Q: A phenylalanine sits among the nonpolar side chains of a helical patch on a plant RNA helicase, with charged residues around the rim. What does such a site want from a 63-residue minibinder?

The target is: MLEFRRSLPAYKERDALLKAIAENQVVVVSGETGCGKTTQLPQYILESEIEAARGATCSIICTQPRKISAISVSERVAAERGENPGESVGYKVRLEGIKGRDTRLLFCTTGILLRRLLVDRDLNGVSHVIVDEIHERGMNEDFLLIVLKDLLPRRPDLRLILMSATLNAELFSNYFSGAPTFHIPVSL

The starting binder is: DDDDDDDDDDDDPAELLRLFVEYFGRFLESYRRSGGEDSKEFKEIMSSFPRLFRRIMEELARQ

Computed backbone of the complex, before any changes:
Amino acid sequence: MLEFRRSLPAYKERDALLKAIAENQVVVVSGETGCGKTTQLPQYILESEIEAARGATCSIICTQPRKISAISVSERVAAERGENPGESVGYKVRLEGIKGRDTRLLFCTTGILLRRLLVDRDLNGVSHVIVDEIHERGMNEDFLLIVLKDLLPRRPDLRLILMSATLNAELFSNYFSGAPTFHIPVSL
Amino acid sequence: DDDDDDDDDDDDPAELLRLFVEYFGRFLESYRRSGGEDSKEFKEIMSSFPRLFRRIMEELARQ
């Protein structure tokens, strides 16, 4: 399990990604399907925060455009960690979810986070937001980016990570004031 | 079974439009009060998300 995770292309970039996230409020990450970004990057962040003794204040939300994806990725990540959903990793979609008191990594659909932002405007208690599949240009995802950009100056401690399956993420980097872009290569 | 009414998914355009209109109205009010810079932020949204911007403006015109 740990050996499998270390074999993924994303692992080679782990330290550089974590450094970029520490130094920049917004980072854009690109990598083809299978590179490990969706399953691994949220775990790298969680693990790094625990190692730095910030685990108690770590709260990571990773949005997926589809309910099935939010559920399946959360189950896969929990399994990779040797856990059941609802321990350190959970999910929330409309009408169902699994999370517990100690859940620090939450996978959810985009609409769940948008609805939260309508009533919790500053997103209190969340340390990291990861918006996955931005290359699909879903209307909910694009709207979430507008809302999050408005929020960022009020939350300088919040980190935003945008993930894309395509190399051309220039639009998103430009919208976020030239946010750095990382590409995770896949071996051929 | 409960796939029909939740959804937070990108395939609920009526919900999406209501969320956009409500939030975008608050966004406009905030930027008017900040003076000057509202036009830059507004232009960035229009240039980066033109389809979303048009849908929001169409919904506002129906009010």
């Amino acid at each position: 399990m740990l050996e499998f995770r270390r074999s993924l292309p994303a692992y080679k970039e782990r330290d550089a990604l974590l450094k970029a996230i520490a130094e920049n409020q917004v980072v854009v990450v690109s990598g083809e399907t299978g590179c490990g970004k969706t399953t691994q990057l949220p775990q790298y962040i969680l693990e790094s925060e625990i190692e730095a003794a910030r685990g108690a204040t770590c709260s990571i939300i990773c949005t997926q455009p589809r309910k099935i994806s939010a559920i399946s990725v959360s189950e896969r990540v929990a399994a990779e960690r040797g856990e059941n959903p609802g321990e350190s990793v959970g999910y929330k979609v409309r009408l169902e979810g699994i999370k517990g008191r100690d859940t620090r990594l939450l996978f959810c659909t985009t609409g769940i986070l948008l609805r939260r932002l309508l009533v919790d405007r500053d997103l209190n208690g969340v340390s990291h937001v990861i918006v996955d599949e931005i290359h699909e240009r879903g209307m909910n995802e694009d709207f979430l980016l507008i809302v999050l950009k408005d929020l960022l100056p009020r939350r300088p401690d919040l980190r935003l990570i945008l993930m894309s399956a395509t190399l051309n993420a220039e639009l998103f980097s430009n919208y976020f004031s030239g946010a750095p872009t990382f590409h995770i290569p896949v071996s051929l | 079974d409960d796939d029909d009414d939740d959804d937070d998914d990108d395939d609920d355009p009526a919900e999406l439009l209501r969320l956009f209109v409500e939030y975008f109205g608050r966004f406009l009010e905030s930027y008017r009060r900040s003076g000057g810079e509202d036009s830059k932020e507004f232009k960035e949204i229009m240039s980066s998300f033109p389809r979303l911007f048009r849908r929001i403006m169409e919904e506002l015109a129906r009010q």

A: That phenylalanine is the target's F143. Initially it meets F20 and Y23 from the binder's helix 2 and L52 from helix 3. All structures and effects here come from computation, not experiment.

Q: How does round 1, with D5I, E15W, F20V and F49W, fare?

A: It is predicted to be strongly deleterious. Originally E15 pairs with target R115, F20 covers target M139 and F143, and F49 lies against target D142, I146 and Y175. The edited binder cannot be placed reliably, so the cause is unclear.

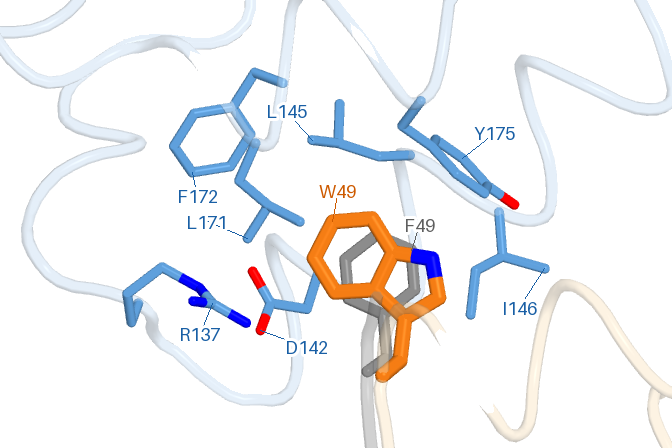
F49W is shown near target D142, I146 and Y175, with the old side chain gray, the new one orange and target residues blue. Each close-up shows one of several predicted models, with close polar atoms joined by dashes; the description keeps to bonds found in a majority of the models.

Q: What about D2W, D6Q, D9H and L52N in round 2?

A: Predicted binding is much weaker, again without a dependable pose. The aspartates make little contact, whereas L52 rests on target M139, D142 and F143. Polar asparagine plausibly suits that largely greasy spot poorly.

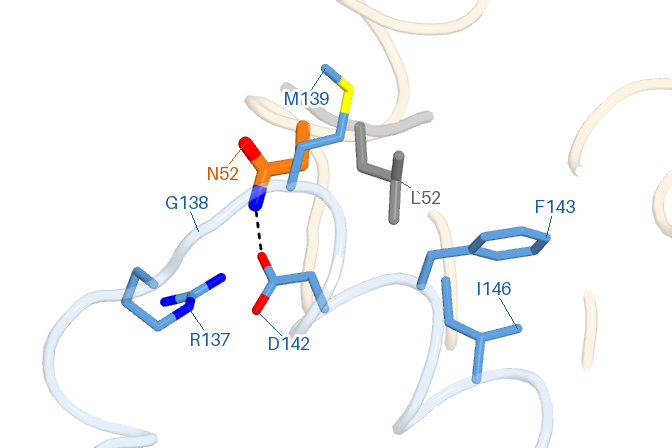
L52N is shown with target M139, D142 and F143.

Q: Round 3 brings D8Q, F20I and F27K. What happens?

A: The predicted effect is positive, and this becomes the incumbent, the design that subsequent edits build on. Where F27 simply leans on target D150, K27 adds a salt bridge, which may outweigh having target R154 nearby. I20 keeps target F143 but leaves M139, and Q8 gives up a faint contact with target R94. The pose also shifts, so no single edit earns the credit.

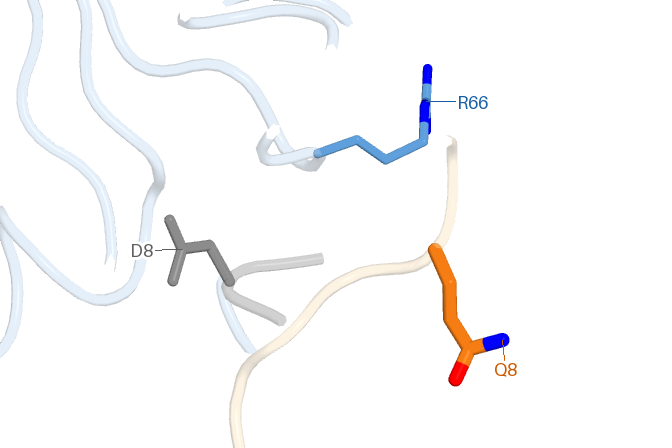
D8Q is shown near target R66, with the old binder laid onto the new pose.

Q: And round 4, with L16R, L19F and E59Y?

A: This is a poorer predicted binder than the incumbent. L16 nestles against target M139, N140 and F143; arginine hydrogen-bonds to N140 but approaches target R115, a possible repulsion. In the shifted pose, F19 trades target R115 for F143, and Y59 loses target M139.

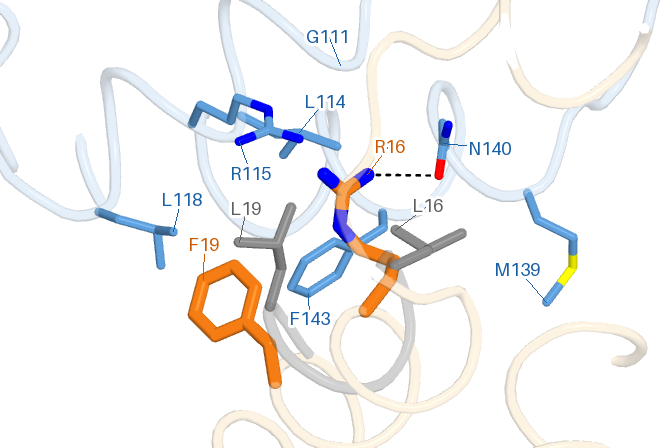
L16R and L19F are shown with target R115, L118, N140 and F143.

Q: What do K27E, L52F and R55F do in round 5?

A: Their predicted effect is strongly negative. E27 loses the salt bridge to target D150, whose charge it now shares. F55 keeps target M139 but drops the arginine's bonds to target D142 and the R137 backbone. F52 reaches more of the target than leucine does, evidently without compensating.

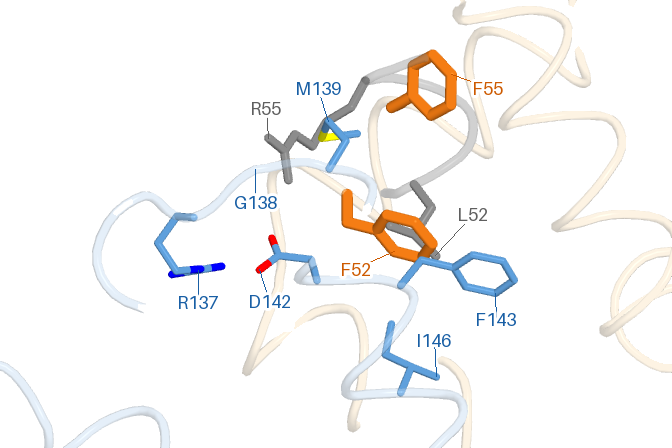
L52F and R55F are shown with target R137, M139, D142 and F143.

Q: Round 6 has D6E, Q8E, L19E and Y23H. What is the result?

A: Predicted binding is weaker. Y23 spans target L118, F143 and V147 and hydrogen-bonds to D150; histidine, in a shifted pose, meets target L118 and R121. E19 bridges to target R115 but leaves L118, while E6 and E8 make little or no contact. The new polar bonds seem a poor exchange for nonpolar packing.

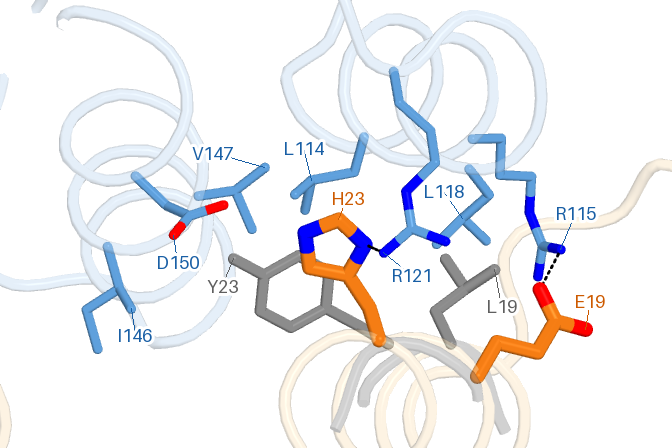
Y23H and L19E are shown with target R115, L118, R121 and D150.

Q: How about L19E and L52Y in round 7?

A: The pair is predicted to be highly deleterious, with no trustworthy pose. Both leucines lie in the incumbent's interface, L19 on target R115 and L118, L52 on target F143 and I146. Added charge or bulk might disrupt that fit.

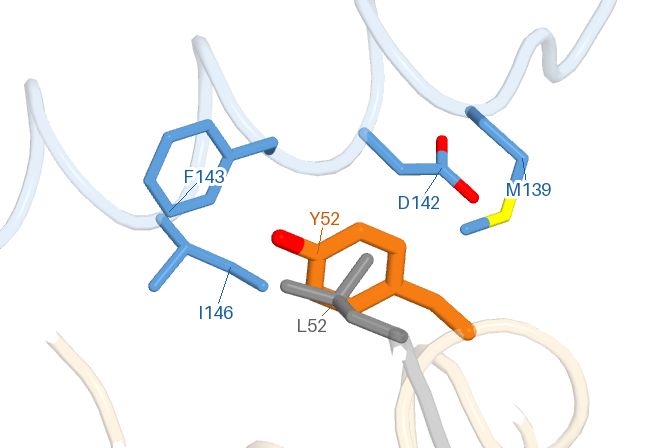
L52Y is shown with target M139, F143 and I146.

Q: What follows from D11F, L19V, Y23S and R26Q in round 8?

A: A much poorer predicted binder. The pose moves, and although F11 finds target G111 and L114, positions 19, 23 and 26 on helix 2 all disengage. Hydrogen bonds from Y23 to target D150 and from R26 to the target's L118 backbone disappear.

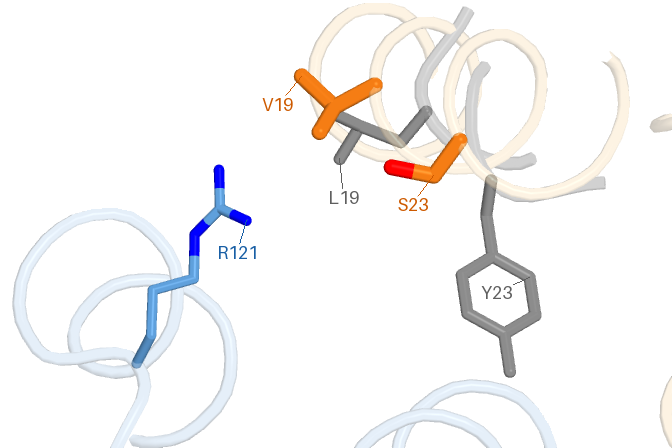
Y23S and L19V are shown near target R121, with the old binder laid onto the new pose.

Q: And D10N, D11F, L19V and I20M in round 9?

A: They are predicted to be beneficial and enter the incumbent. In the loop before helix 2, N10 leaves target R94 to hydrogen-bond with the target backbone at P65 and G111. Where D11 only grazes target N140, F11 bonds to it through its backbone and lies against target L114 and R115. The unedited D9 gains bonds to target R94 and T109, while V19 and M20 retain target L118 and F143, respectively. Better loop anchoring is a plausible explanation.

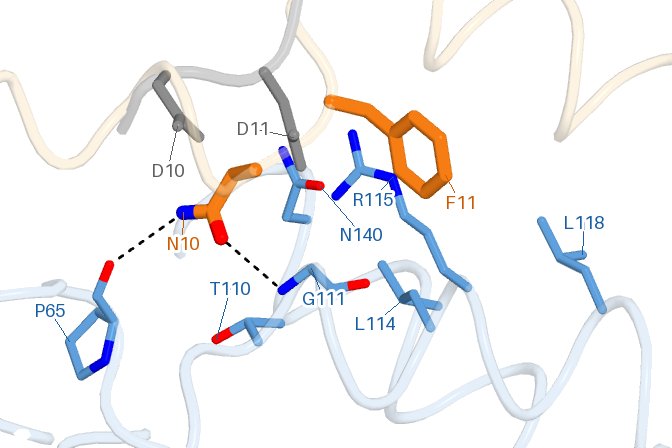
D10N and D11F are shown with target P65, G111, L114 and N140, with the old binder laid onto the new pose.

Q: Round 10 combines M20E, R26K, R55K and E59S. What changes?

A: The set is predicted to be neutral, so the incumbent stays. E20 still touches target F143, but K26 leaves target R121, S59 leaves target M139, and K55 loses the bonds to target R137 and D142. Gains elsewhere, including binder I45 against target I146, may compensate.

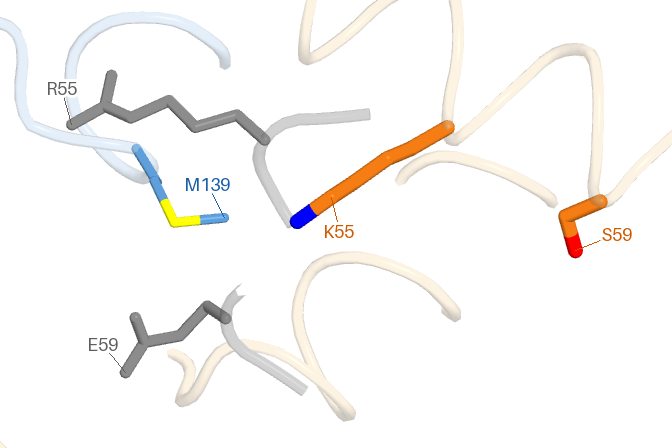
R55K and E59S are shown near target M139, with the old binder laid onto the new pose.

Q: What of D4E, E15K and Y23S in round 11?

A: Predicted binding is far weaker. Serine loses the tyrosine's hold on target F143, V147 and D150, presumably for lack of reach. K15 drops a marginal contact with target R115. As the pose shifts, E4's backbone bonds to target R94, but D9's bonds to target R94 and T109 go.

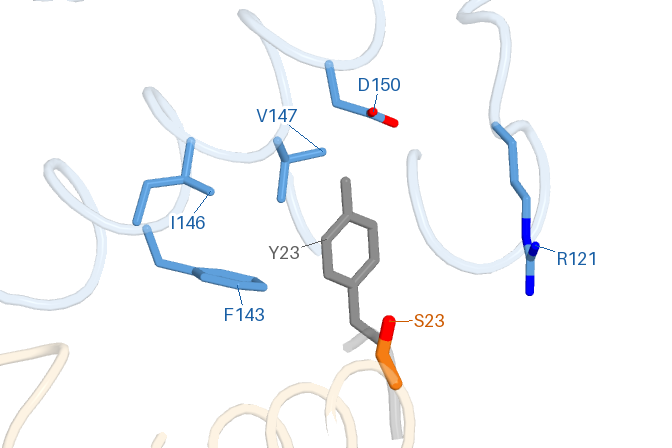
Y23S is shown with target F143, V147 and D150.

Q: And Q8P with Y23S in round 12?

A: The predicted effect is sharply negative. S23 only skims target V147 and D150. Position 8 switches its backbone bond from target R94 to N140, and D9 again slips from target T109. Y23S is the recurring suspect, though it never appears alone.

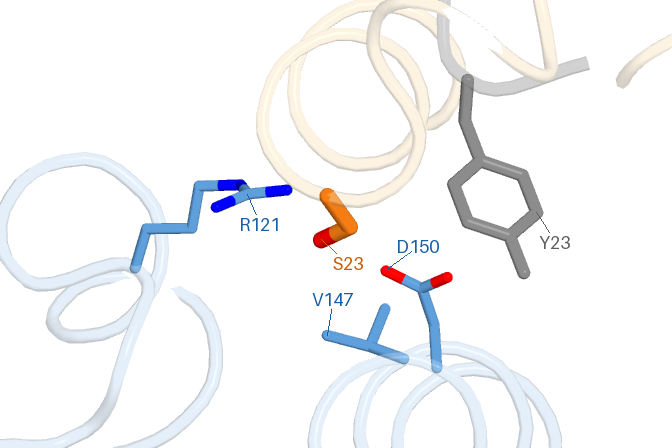
Y23S is shown with target R121, V147 and D150, with the old binder laid onto the new pose.

Q: How do D9R, L52V and R55N fare in round 13?

A: They make a far poorer predicted binder. D9 hydrogen-bonds to target T109 and the R94 backbone; arginine instead puts positive charge beside target R94 and R115, probably unfavorably. V52 exchanges target M139, D142 and F143 for I146, and N55 merely brushes target M139.

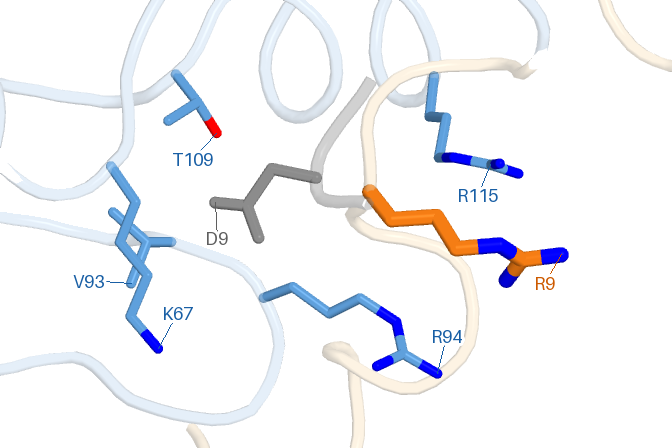
D9R is shown with target R94, T109 and R115.

Q: What do E41N and R54A do in round 14?

A: They give a better predicted binder, the new incumbent. On helix 3, E41 has no lasting contact, whereas N41 hydrogen-bonds to target D150. A neutral amide should suit that acid better than another carboxylate. Position 54 stays off the target, but an indirect contribution remains possible.

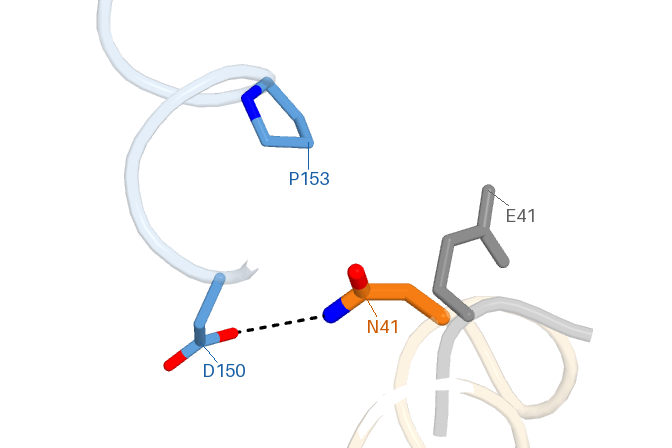
E41N is shown with target D150 and P153.

Q: Round 15 has F11M, R26M and R55F. What is the outcome?

A: It is predicted to be strongly deleterious. M11 keeps target L114 and R115 but misses L118, which the ring reaches. M26 scarcely meets target R121, and F55 loses the bonds to target R137 and D142. Neutral round 10 loses those bonds too, so they seem an incomplete explanation.

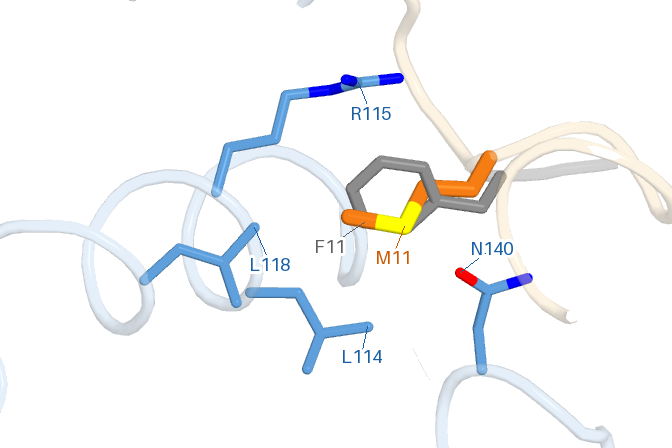
F11M is shown with target L114, R115, L118 and N140.

Q: And Y31Q with F53G in round 16?

A: Predicted binding is much weaker. Neither position steadily touches the target before or after, so their contacts do not explain it. Removing aromatic side chains and putting glycine in a helix may unsettle the binder's own fold.

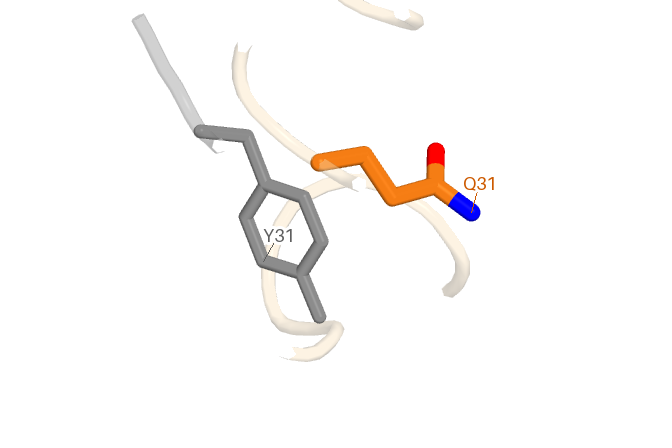
Y31Q is shown, with no target residue close enough to draw.

Q: What about D9E, L16I, F24I and L52D in round 17?

A: The predicted effect is strongly negative, and no reliable pose emerges. All four original residues touch the target, including F24 at target I146. Aspartate at 52 is a plausible culprit, since it would bring negative charge toward target D142 and F143.

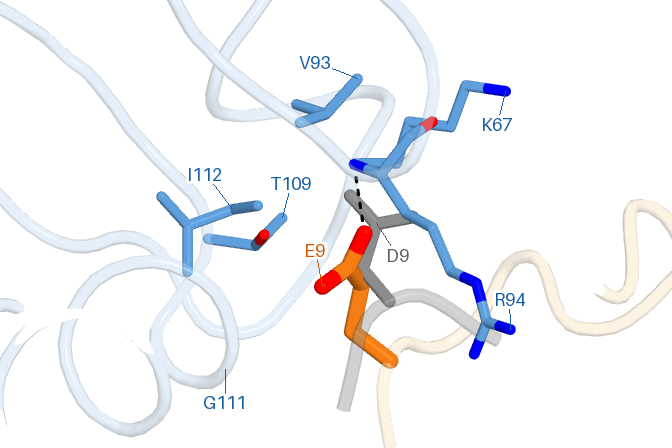
D9E is shown with target V93, R94 and T109.

Q: How does round 18, with R26I, S34R and F49Y, turn out?

A: It is a much poorer predicted binder. Y49 hydrogen-bonds to target R137 and D142, where the incumbent's F49 has no stable contact. However, I26 nearly leaves target R121, and position 34 stays unengaged. Elsewhere, F11 loses its packing against target L118 and Y23 against target D150, which may outweigh the new bonds.

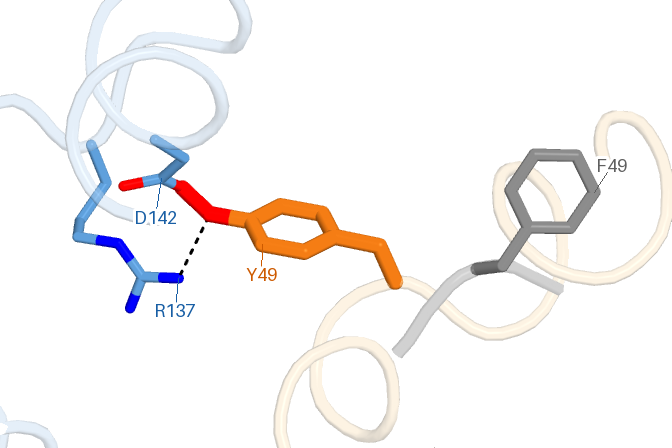
F49Y is shown with target R137 and D142, with the old binder laid onto the new pose.

Q: Which design is best overall?

A: The incumbent from round 14, a far better predicted binder than the start. It carries D8Q, D10N, D11F, L19V, F20M, F27K, E41N and R54A.

Its sequence is: DDDDDDDQDNFDPAELLRVMVEYFGRKLESYRRSGGEDSKNFKEIMSSFPRLFARIMEELARQ

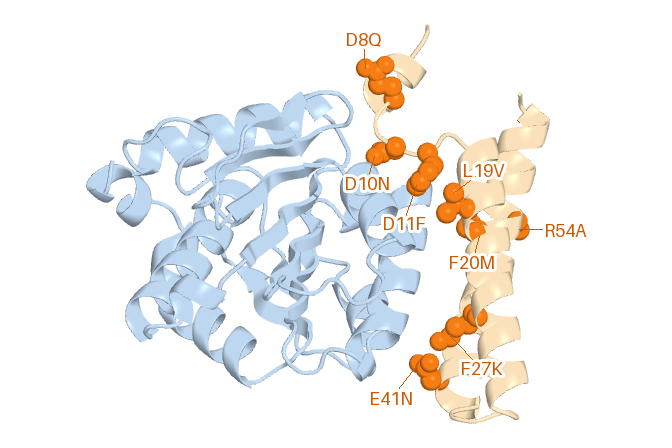
The final complex is shown with the target pale blue, the binder pale orange and side chains that differ from the start as orange spheres.

Q: So what does this target want?

A: The predictions favor nonpolar side chains at binder positions 16, 19, 20 and 52 over target L118, M139 and F143, although position 20 appears tolerant. They favor tyrosine at 23, whose ring covers target F143 and V147, with Y23, K27 and N41 all offering polar partners to target D150. In the loop, they favor acidic D9 by target R94, an amide at 10 for backbone bonds, and aromatic F11 against target L114 and L118.

Because edits come in groups, these preferences are inferences. The predictions argue against shrinking Y23, replacing L52, placing positive charge at 9 or 16 or negative charge at 19 or 27, and stripping out Y31 and F53 together, even though neither holds the target.